The site on methyltransferase type 11 from Haliangium ochraceum posed a mixed chemical problem: nonpolar helical side chains lay close to charged arginines and a stretch of strand, and an 89-residue minibinder had to accommodate them all. The structures and binding effects described here were computed and would need confirmation by experiment.

Target sequence: MRAVIDALFMGPTATAVAEALRAAGTDRGEVAVVGPVRLGRALGERGYEVVQIVDKPRTRLGAIARQVHAAPENLPLAEGELAAVVARGGHQDDWQRLVGEWQRVIADGGALVLVARAAAHEMARRALCSGLAGVEQRRIGGQVITSGAVIKV

Starting binder sequence: SDDDRYLVEIRRVYTDTRGEIVTKPLTLNLSKKDARELRDELSEEVREDPDVISVEYEPLGGDPNGLSGSWKVTNFIGIIEVVITKLPN

Backbone model:
Amino acid sequence: MRAVIDALFMGPTATAVAEALRAAGTDRGEVAVVGPVRLGRALGERGYEVVQIVDKPRTRLGAIARQVHAAPENLPLAEGELAAVVARGGHQDDWQRLVGEWQRVIADGGALVLVARAAAHEMARRALCSGLAGVEQRRIGGQVITSGAVIKV
Amino acid sequence: SDDDRYLVEIRRVYTDTRGEIVTKPLTLNLSKKDARELRDELSEEVREDPDVISVEYEPLGGDPNGLSGSWKVTNFIGIIEVVITKLPN
Repeated sequence: MRAVIDALFMGPTATAVAEALRAAGTDRGEVAVVGPVRLGRALGERGYEVVQIVDKPRTRLGAIARQVHAAPENLPLAEGELAAVVARGGHQDDWQRLVGEWQRVIADGGALVLVARAAAHEMARRALCSGLAGVEQRRIGGQVITSGAVIKV
Repeated sequence: SDDDRYLVEIRRVYTDTRGEIVTKPLTLNLSKKDARELRDELSEEVREDPDVISVEYEPLGGDPNGLSGSWKVTNFIGIIEVVITKLPN
């Protein structure tokens, strides 16, 4: 029954996120999820190696490969360790610090995917200001998905 | 009884990435045990998920097991409707 509920509540979002990851060239490797565990499970069902960021340990991970207990602004992960980060975020007032930390853990050329209930133009502006390349946007329901490639010099 | 069967009708309404309104019905035929598990998991989801904006629930009569009911959930994606109905023996 958990899989039915995951598909019902997060299936459309997970599909749109997977489309964004593929468009940014990310179809393998570790993908961190900074967001609901249900989104992490749904991406895991789609074949991603999900590293779920949690605020407390969870016992029902399903298709999530592993969990990491951390604050979203301070991940205990190495620079460039991940292929991508998928985050419910970027709309917050402290978005520069958050997006900067998420970019740090992404490998050069890897993807950052931001999922937010926010104005599309503002999310695009923030993505561009953060130095993401090839910024694309999608809408799924009332959510804006903003994605781009992380460029490291 | 333990042999009772349940019809579960699910309907999602949302705007997809192409801007099209999607309505995808799904129908399940479940045992009493699986229907109770689904109802319990749905109740947990709508209570604890911050993406849920509103929930309308109406219990349906004629089910001595107390599992029959109608859910209308609004979240960030759109609307999810779930109807659980006890099937006649």

Each trial modified the best design up to that point, termed the parent sequence. Mutations always refer to the binder.

Trial 1 introduced E41D in the binder's first helix, where Glu41 had packed against target Met1 and Arg2 and hydrogen-bonded to the Arg2 backbone. With E41D installed, the design was predicted to be a superior binder and became the parent sequence. Asp41 kept the hydrogen bond and packed on target Ile5, while binder Glu45 gained a salt bridge to Arg2 and binder Thr17 a backbone hydrogen bond to target Arg139. These indirect changes may have mattered more than the shorter side chain itself.

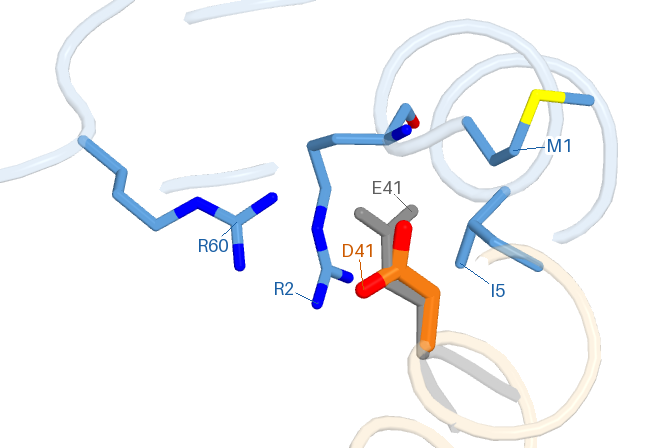
E41D near Met1, Arg2, Ile5 and Arg60, with the old side chain in gray, the new one in orange and target residues in blue. The close-ups each come from a single predicted structure, whose polar contacts are dashed; the discussion ignores those that don't recur across predictions.

Trial 2 placed F76K in a binder loop, where Phe76 had rested on target Arg117 and formed a backbone hydrogen bond with target Gly142. The parent sequence was predicted to remain the better binder by far. No reliable complex emerged, so the cause could not be traced to particular contacts.

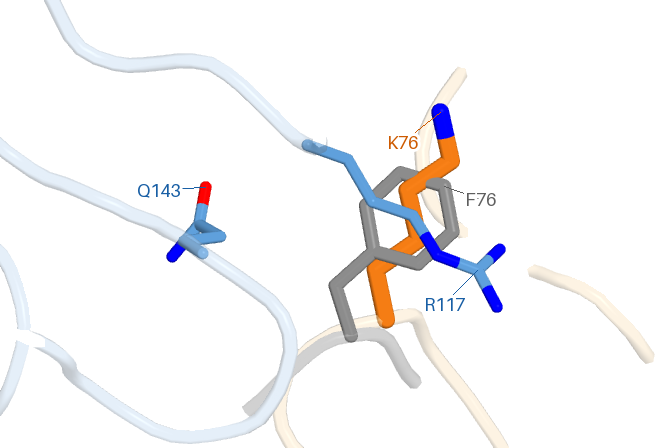
F76K with target Arg117 and Gln143.

Trial 3 tested N75R in the fourth strand, where Asn75 had only grazed target Phe9. The substitution was computed to be roughly neutral for affinity and was not kept. Arg75 packed on Phe9 and hydrogen-bonded to its backbone, but binder Thr17 lost its bond to Arg139 and binder Ile77 left target Pro12, possibly cancelling the benefit.

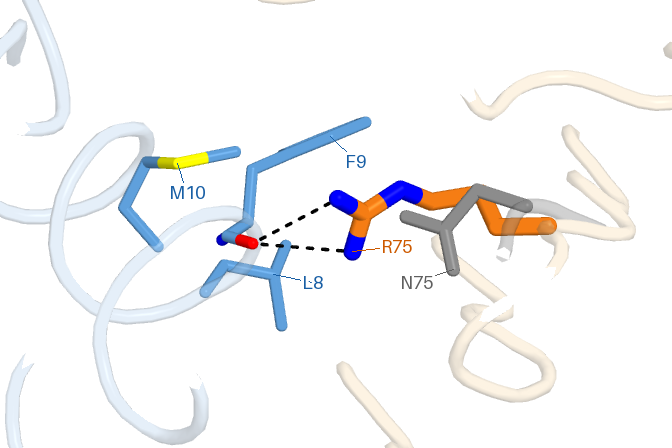
N75R with target Leu8, Phe9 and Met10.

Trial 4 made P25E in the second strand, at a proline with no persistent target contact. The predicted effect on binding was a gain, and the mutation was retained. Glu25 also stayed clear of the target, but binder Thr17 exchanged its Arg139 bond for packing on target Ala16 and a hydrogen bond to target Glu19. Removing proline may have relaxed the binder's sheet, an indirect effect that the contacts could not establish.

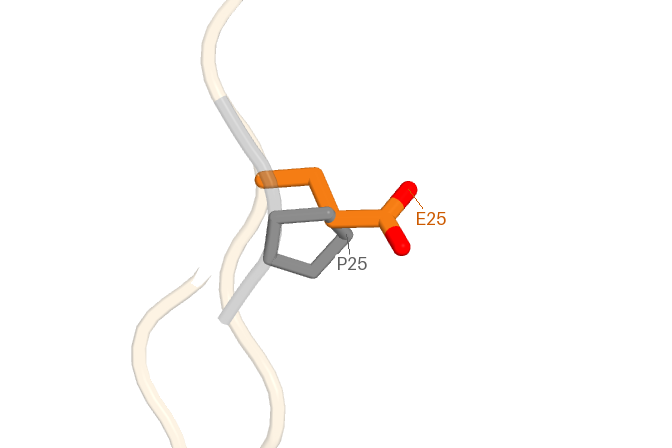
P25E, with no target residue near enough to be drawn.

Trial 5 introduced L38K in the first helix, where Leu38 had packed against target Met1, Val4 and Ile5. Following L38K, the modelled complex showed severely impaired binding, and the parent sequence stood. The variant could not be placed with confidence, plausibly because a charged amine is costly to bury among nonpolar side chains.

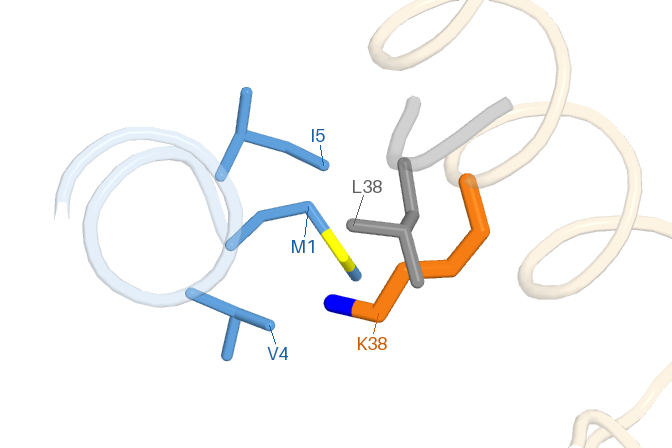
L38K with target Met1, Val4 and Ile5.

Trial 6 examined R12L in the first strand, where Arg12 had lain against target Leu8 and Pro12 and hydrogen-bonded to the backbone of target Ala7. All told, the variant was predicted to bind more strongly, and it became the parent sequence. Leu12 preserved the packing without the hydrogen bond, and binder Thr15 and Thr17 lost contacts with target Gly141 and Ile140, respectively. Covering this nonpolar patch without desolvating a charge probably outweighed those losses.

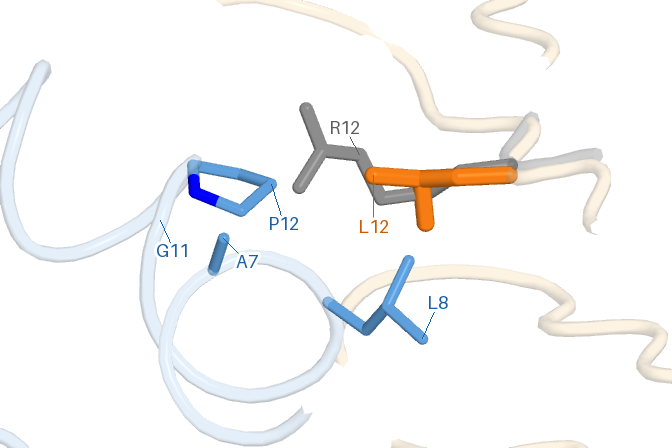
R12L with target Ala7, Leu8, Gly11 and Pro12.

Trial 7 repeated L38K in the updated parent sequence, whose Leu38 still touched target Met1, Val4 and Ile5. With lysine installed, the design was predicted to be a far inferior binder and was discarded. Again no dependable pose was found, consistent with a penalty for burying charge.

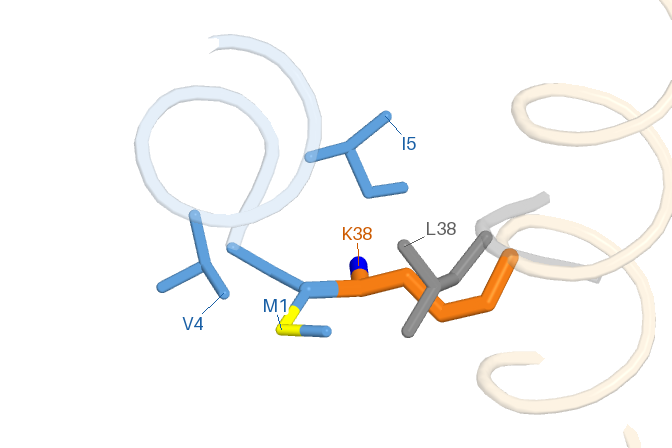
L38K in the Leu12 background, with target Met1, Val4 and Ile5.

Trial 8 replaced the same leucine, with the same partners, through L38H. The parent sequence was expected to remain much the better binder. His38 kept contact with target Met1 but not Val4 or Ile5, while binder Leu30 left Met1 and binder Asp41 lost its bond to the Arg2 backbone. Contacts gained elsewhere evidently did not compensate, and the lysine and histidine results together suggested a need for a nonpolar side chain.

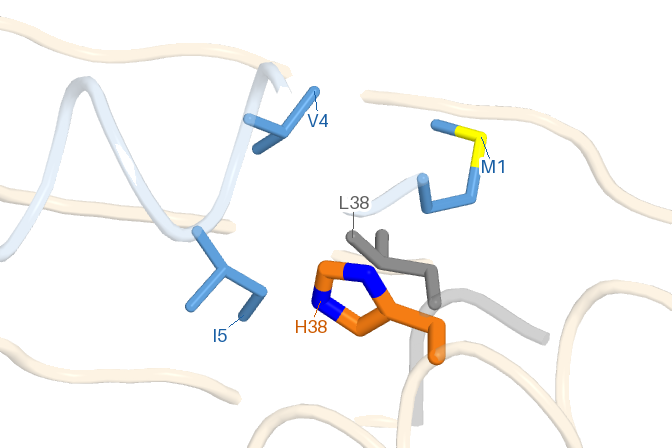
L38H with target Met1, Val4 and Ile5.

Trial 9 tested E45D in the first helix, where Glu45 had formed salt bridges with target Arg2 and Arg38 and packed on target Ile5, Phe9 and Arg38. The substitution sharply reduced predicted affinity and was dropped. Asp45 retained the salt bridges but no longer reached Ile5 or Phe9, and binder Leu12 and Leu38 also lost some packing. Charge alone thus seemed insufficient, with glutamate's extra methylene probably helping to cover the nonpolar surface.

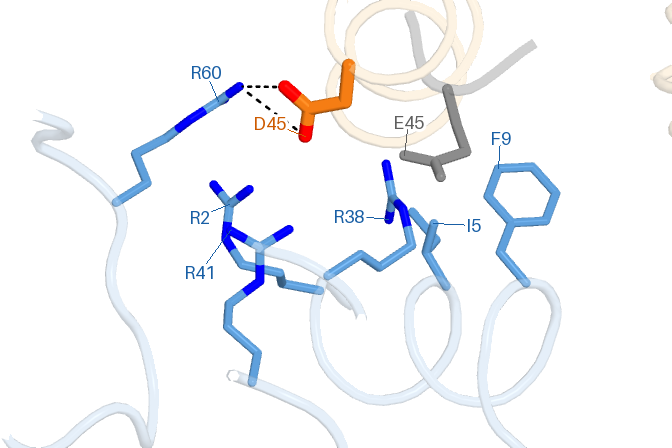
E45D with target Arg2, Ile5, Phe9 and Arg38.

Trial 10 returned to F76K, now alongside P25E and R12L, with Phe76 still contacting target Arg117 and the Gly142 backbone. The computed verdict on binding was a gain, and the mutation was carried forward. Lys76 sat near the like charge of Arg117, binder Asp41 gained packing on target Ile5, and binder Asp51 lost a salt bridge to target Arg88. These contacts did not explain the improvement, and the contrast with trial 2 suggested dependence on sequence background or uncertainty in the prediction.

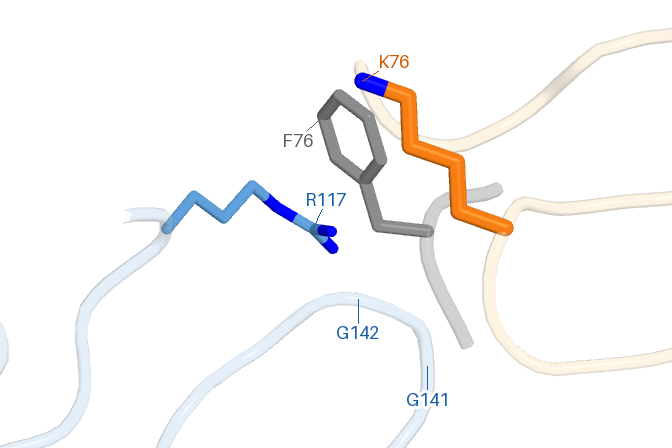
F76K with target Arg117, Gly141 and Gly142.

Trial 11 combined I10V in the first strand, V46I in the first helix and N75R in the fourth strand. Ile10 had packed on target Leu8 and Val46 on target Phe9, which Asn75 had only brushed. Following these mutations, the complex showed improved predicted binding, and all three entered the parent sequence. Val10 stayed on Leu8, Ile46 made little contact with Phe9, and Arg75 packed on Phe9 and bonded to its backbone despite the nearby positive charge of target Arg38. Binder Asp49 also met Phe9, while binder Val73 left it. Repacking around that ring may have helped, but no single mutation could be credited, and N75R alone had earlier appeared neutral.

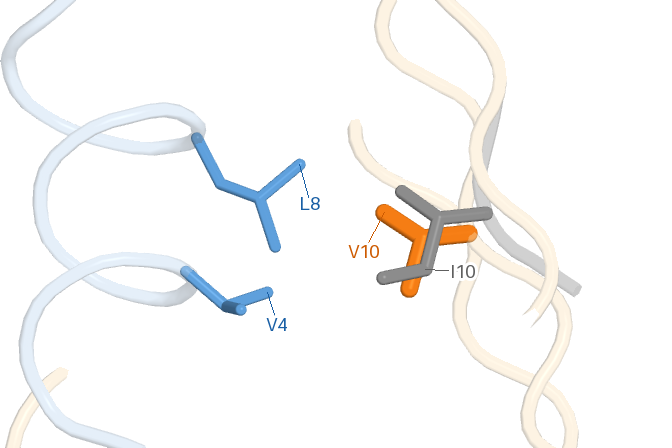
I10V, one of the three mutations, with target Val4 and Leu8.

Trial 12 made L12N, replacing the leucine that covered target Leu8 and Pro12. Overall, the variant was predicted to bind more weakly and was not kept. Asn12 touched Leu8 and hydrogen-bonded to its backbone but lost Pro12. As with the original arginine, a backbone hydrogen bond seemed worth less here than a fully nonpolar side chain.

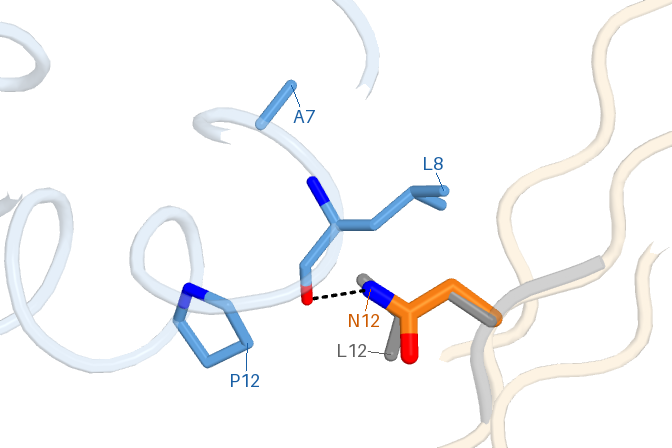
L12N with target Ala7, Leu8 and Pro12.

Trial 13 introduced D41F where Asp41 had by then formed salt bridges with target Arg2 and Arg60 and packed on Arg2 and Ile5. With phenylalanine installed, the design was predicted to be a much poorer binder and was set aside. Phe41 packed on target Ile5, Phe9 and Arg38, but the salt bridges vanished, binder Leu12 left Leu8 and Pro12, and binder Tyr14 left target Ile140. The bulky ring probably shifted the binder as well as removing a useful charge.

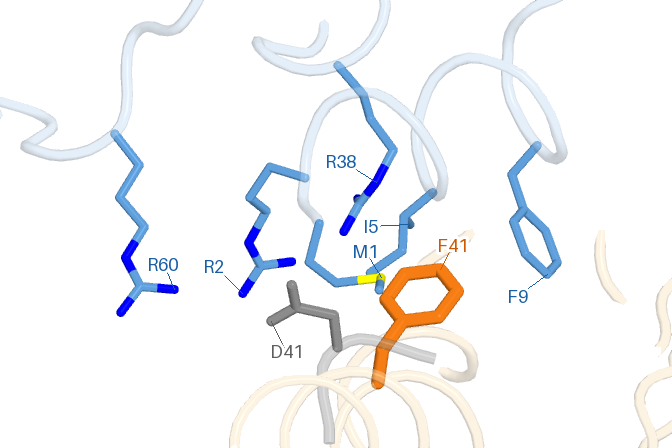
D41F with target Arg2, Ile5, Phe9, Arg38 and Arg60.

Trial 14 applied the reversion D41E to the same arginine-paired aspartate. The variant was expected to roughly match the parent sequence, which was kept. Glu41 returned to target Met1 and the Arg2 backbone without the salt bridges, while binder Leu38 regained Ile5 and binder Ile46 packed on Phe9. This apparent trade suggested that aspartate's earlier advantage depended on context.

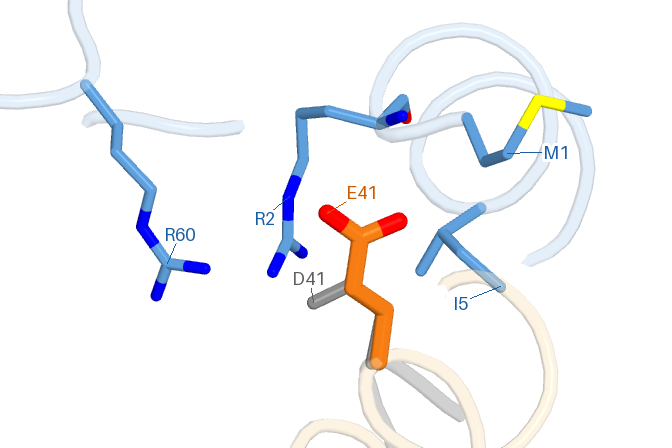
D41E with target Met1, Arg2, Ile5 and Arg60.

Trial 15 tested L30M in the second strand, where Leu30 had packed on target Met1. The substitution was about neutral for modelled affinity and was not adopted. Met30 kept that contact, as might be expected of a similarly sized nonpolar residue, and extra packing by binder Leu38 and Ile46 brought no clear benefit.

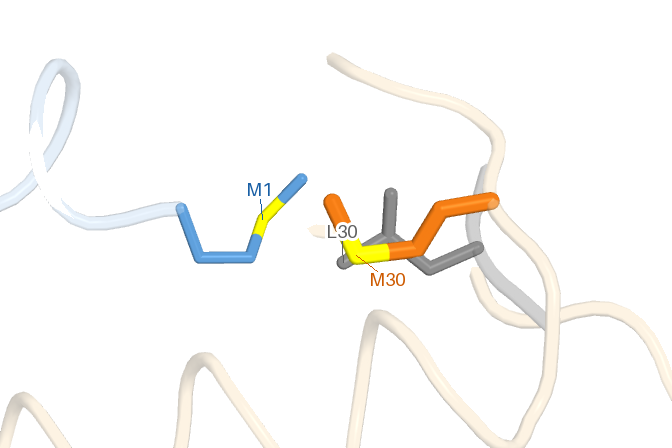
L30M with target Met1.

Trial 16 exchanged the same leucine on target Met1 through L30F. The binding prediction was essentially no change, and Leu30 stayed. Phe30 also packed on Met1, suggesting that this position tolerated nonpolar side chains of different shapes.

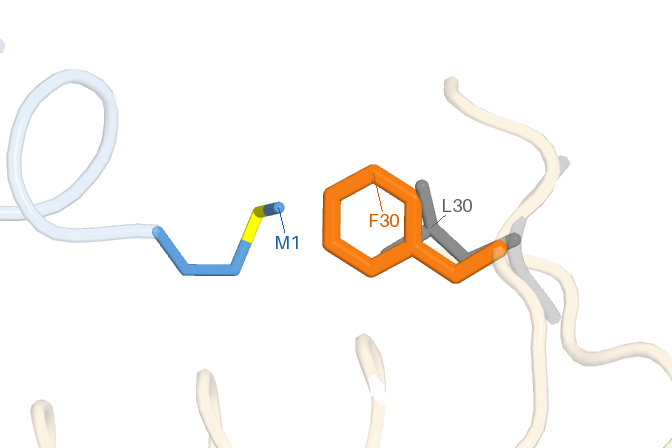
L30F with target Met1.

Trial 17 made R75Y, replacing the arginine that packed on target Phe9 and bonded to its backbone near target Arg38. Following R75Y, predicted binding was greatly impaired, and the parent sequence was retained. No trustworthy pose was obtained. A rigid ring may have fitted poorly where both the small asparagine and the flexible arginine had been accommodated.

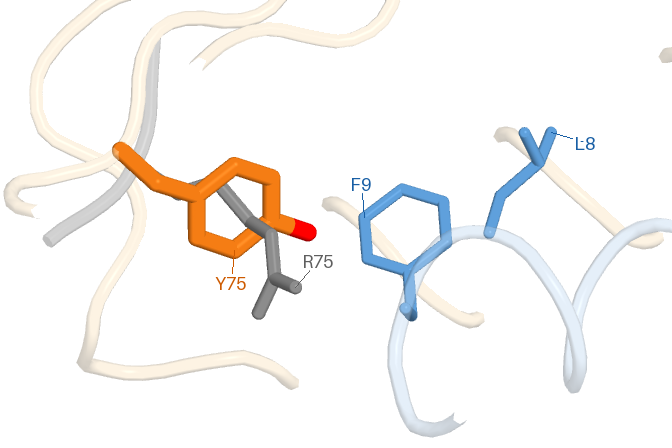
R75Y overlaid on the parent pose, with target Leu8 and Phe9.

Trial 18 placed E37Y in the first helix, where Glu37 had made only glancing contact with target Met1. On balance, the variant was predicted to bind no differently and was not kept. Tyr37 likewise skimmed Met1, suggesting a peripheral position.

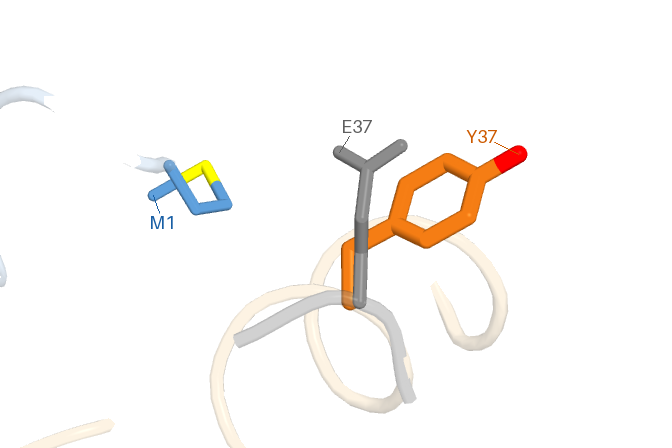
E37Y with target Met1.

The best design overall came from trial 11 and carried I10V, R12L, P25E, E41D, V46I, N75R and F76K. It was predicted to bind far better than the starting binder, through a confidently modelled interface.

Final binder sequence: SDDDRYLVEVRLVYTDTRGEIVTKELTLNLSKKDARELRDDLSEEIREDPDVISVEYEPLGGDPNGLSGSWKVTRKIGIIEVVITKLPN

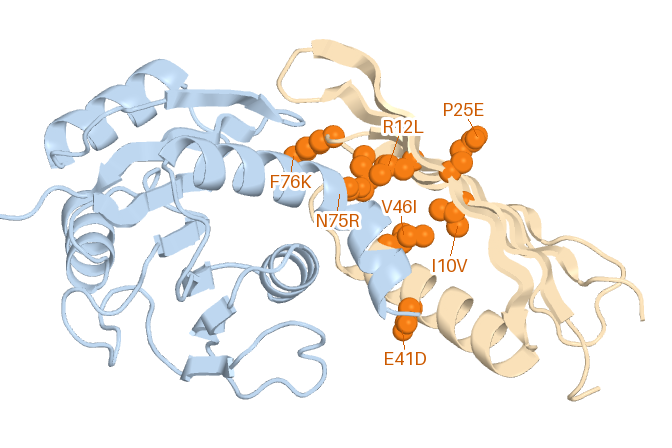
The final complex, with the target in pale blue, the binder in pale orange and side chains differing from the start as orange spheres.

The predictions favored nonpolar cover of the target's N-terminal region: binder Val10, Leu12 and Ile80 on Leu8, Leu12 and Tyr14 on Pro12, Leu42 on Ile5 and Phe9, and Leu30 and Leu38 on Met1. Beside this core, they favored acidic residues facing target Arg2, Arg38 and Arg60, with aspartate or glutamate at binder position 41 and the longer glutamate at 45. Binder Arg75 against Phe9 and Thr17 against Glu19 supplied hydrogen bonds, although neither was shown to help on its own. Positions 30 and 37 tolerated the replacements tried, whereas the merit of Lys76 varied with background. The changes to avoid, according to these predictions, were polar or positively charged side chains at binder positions 12 and 38, a shortened acid at 45, and aromatic rings at 41 and 75.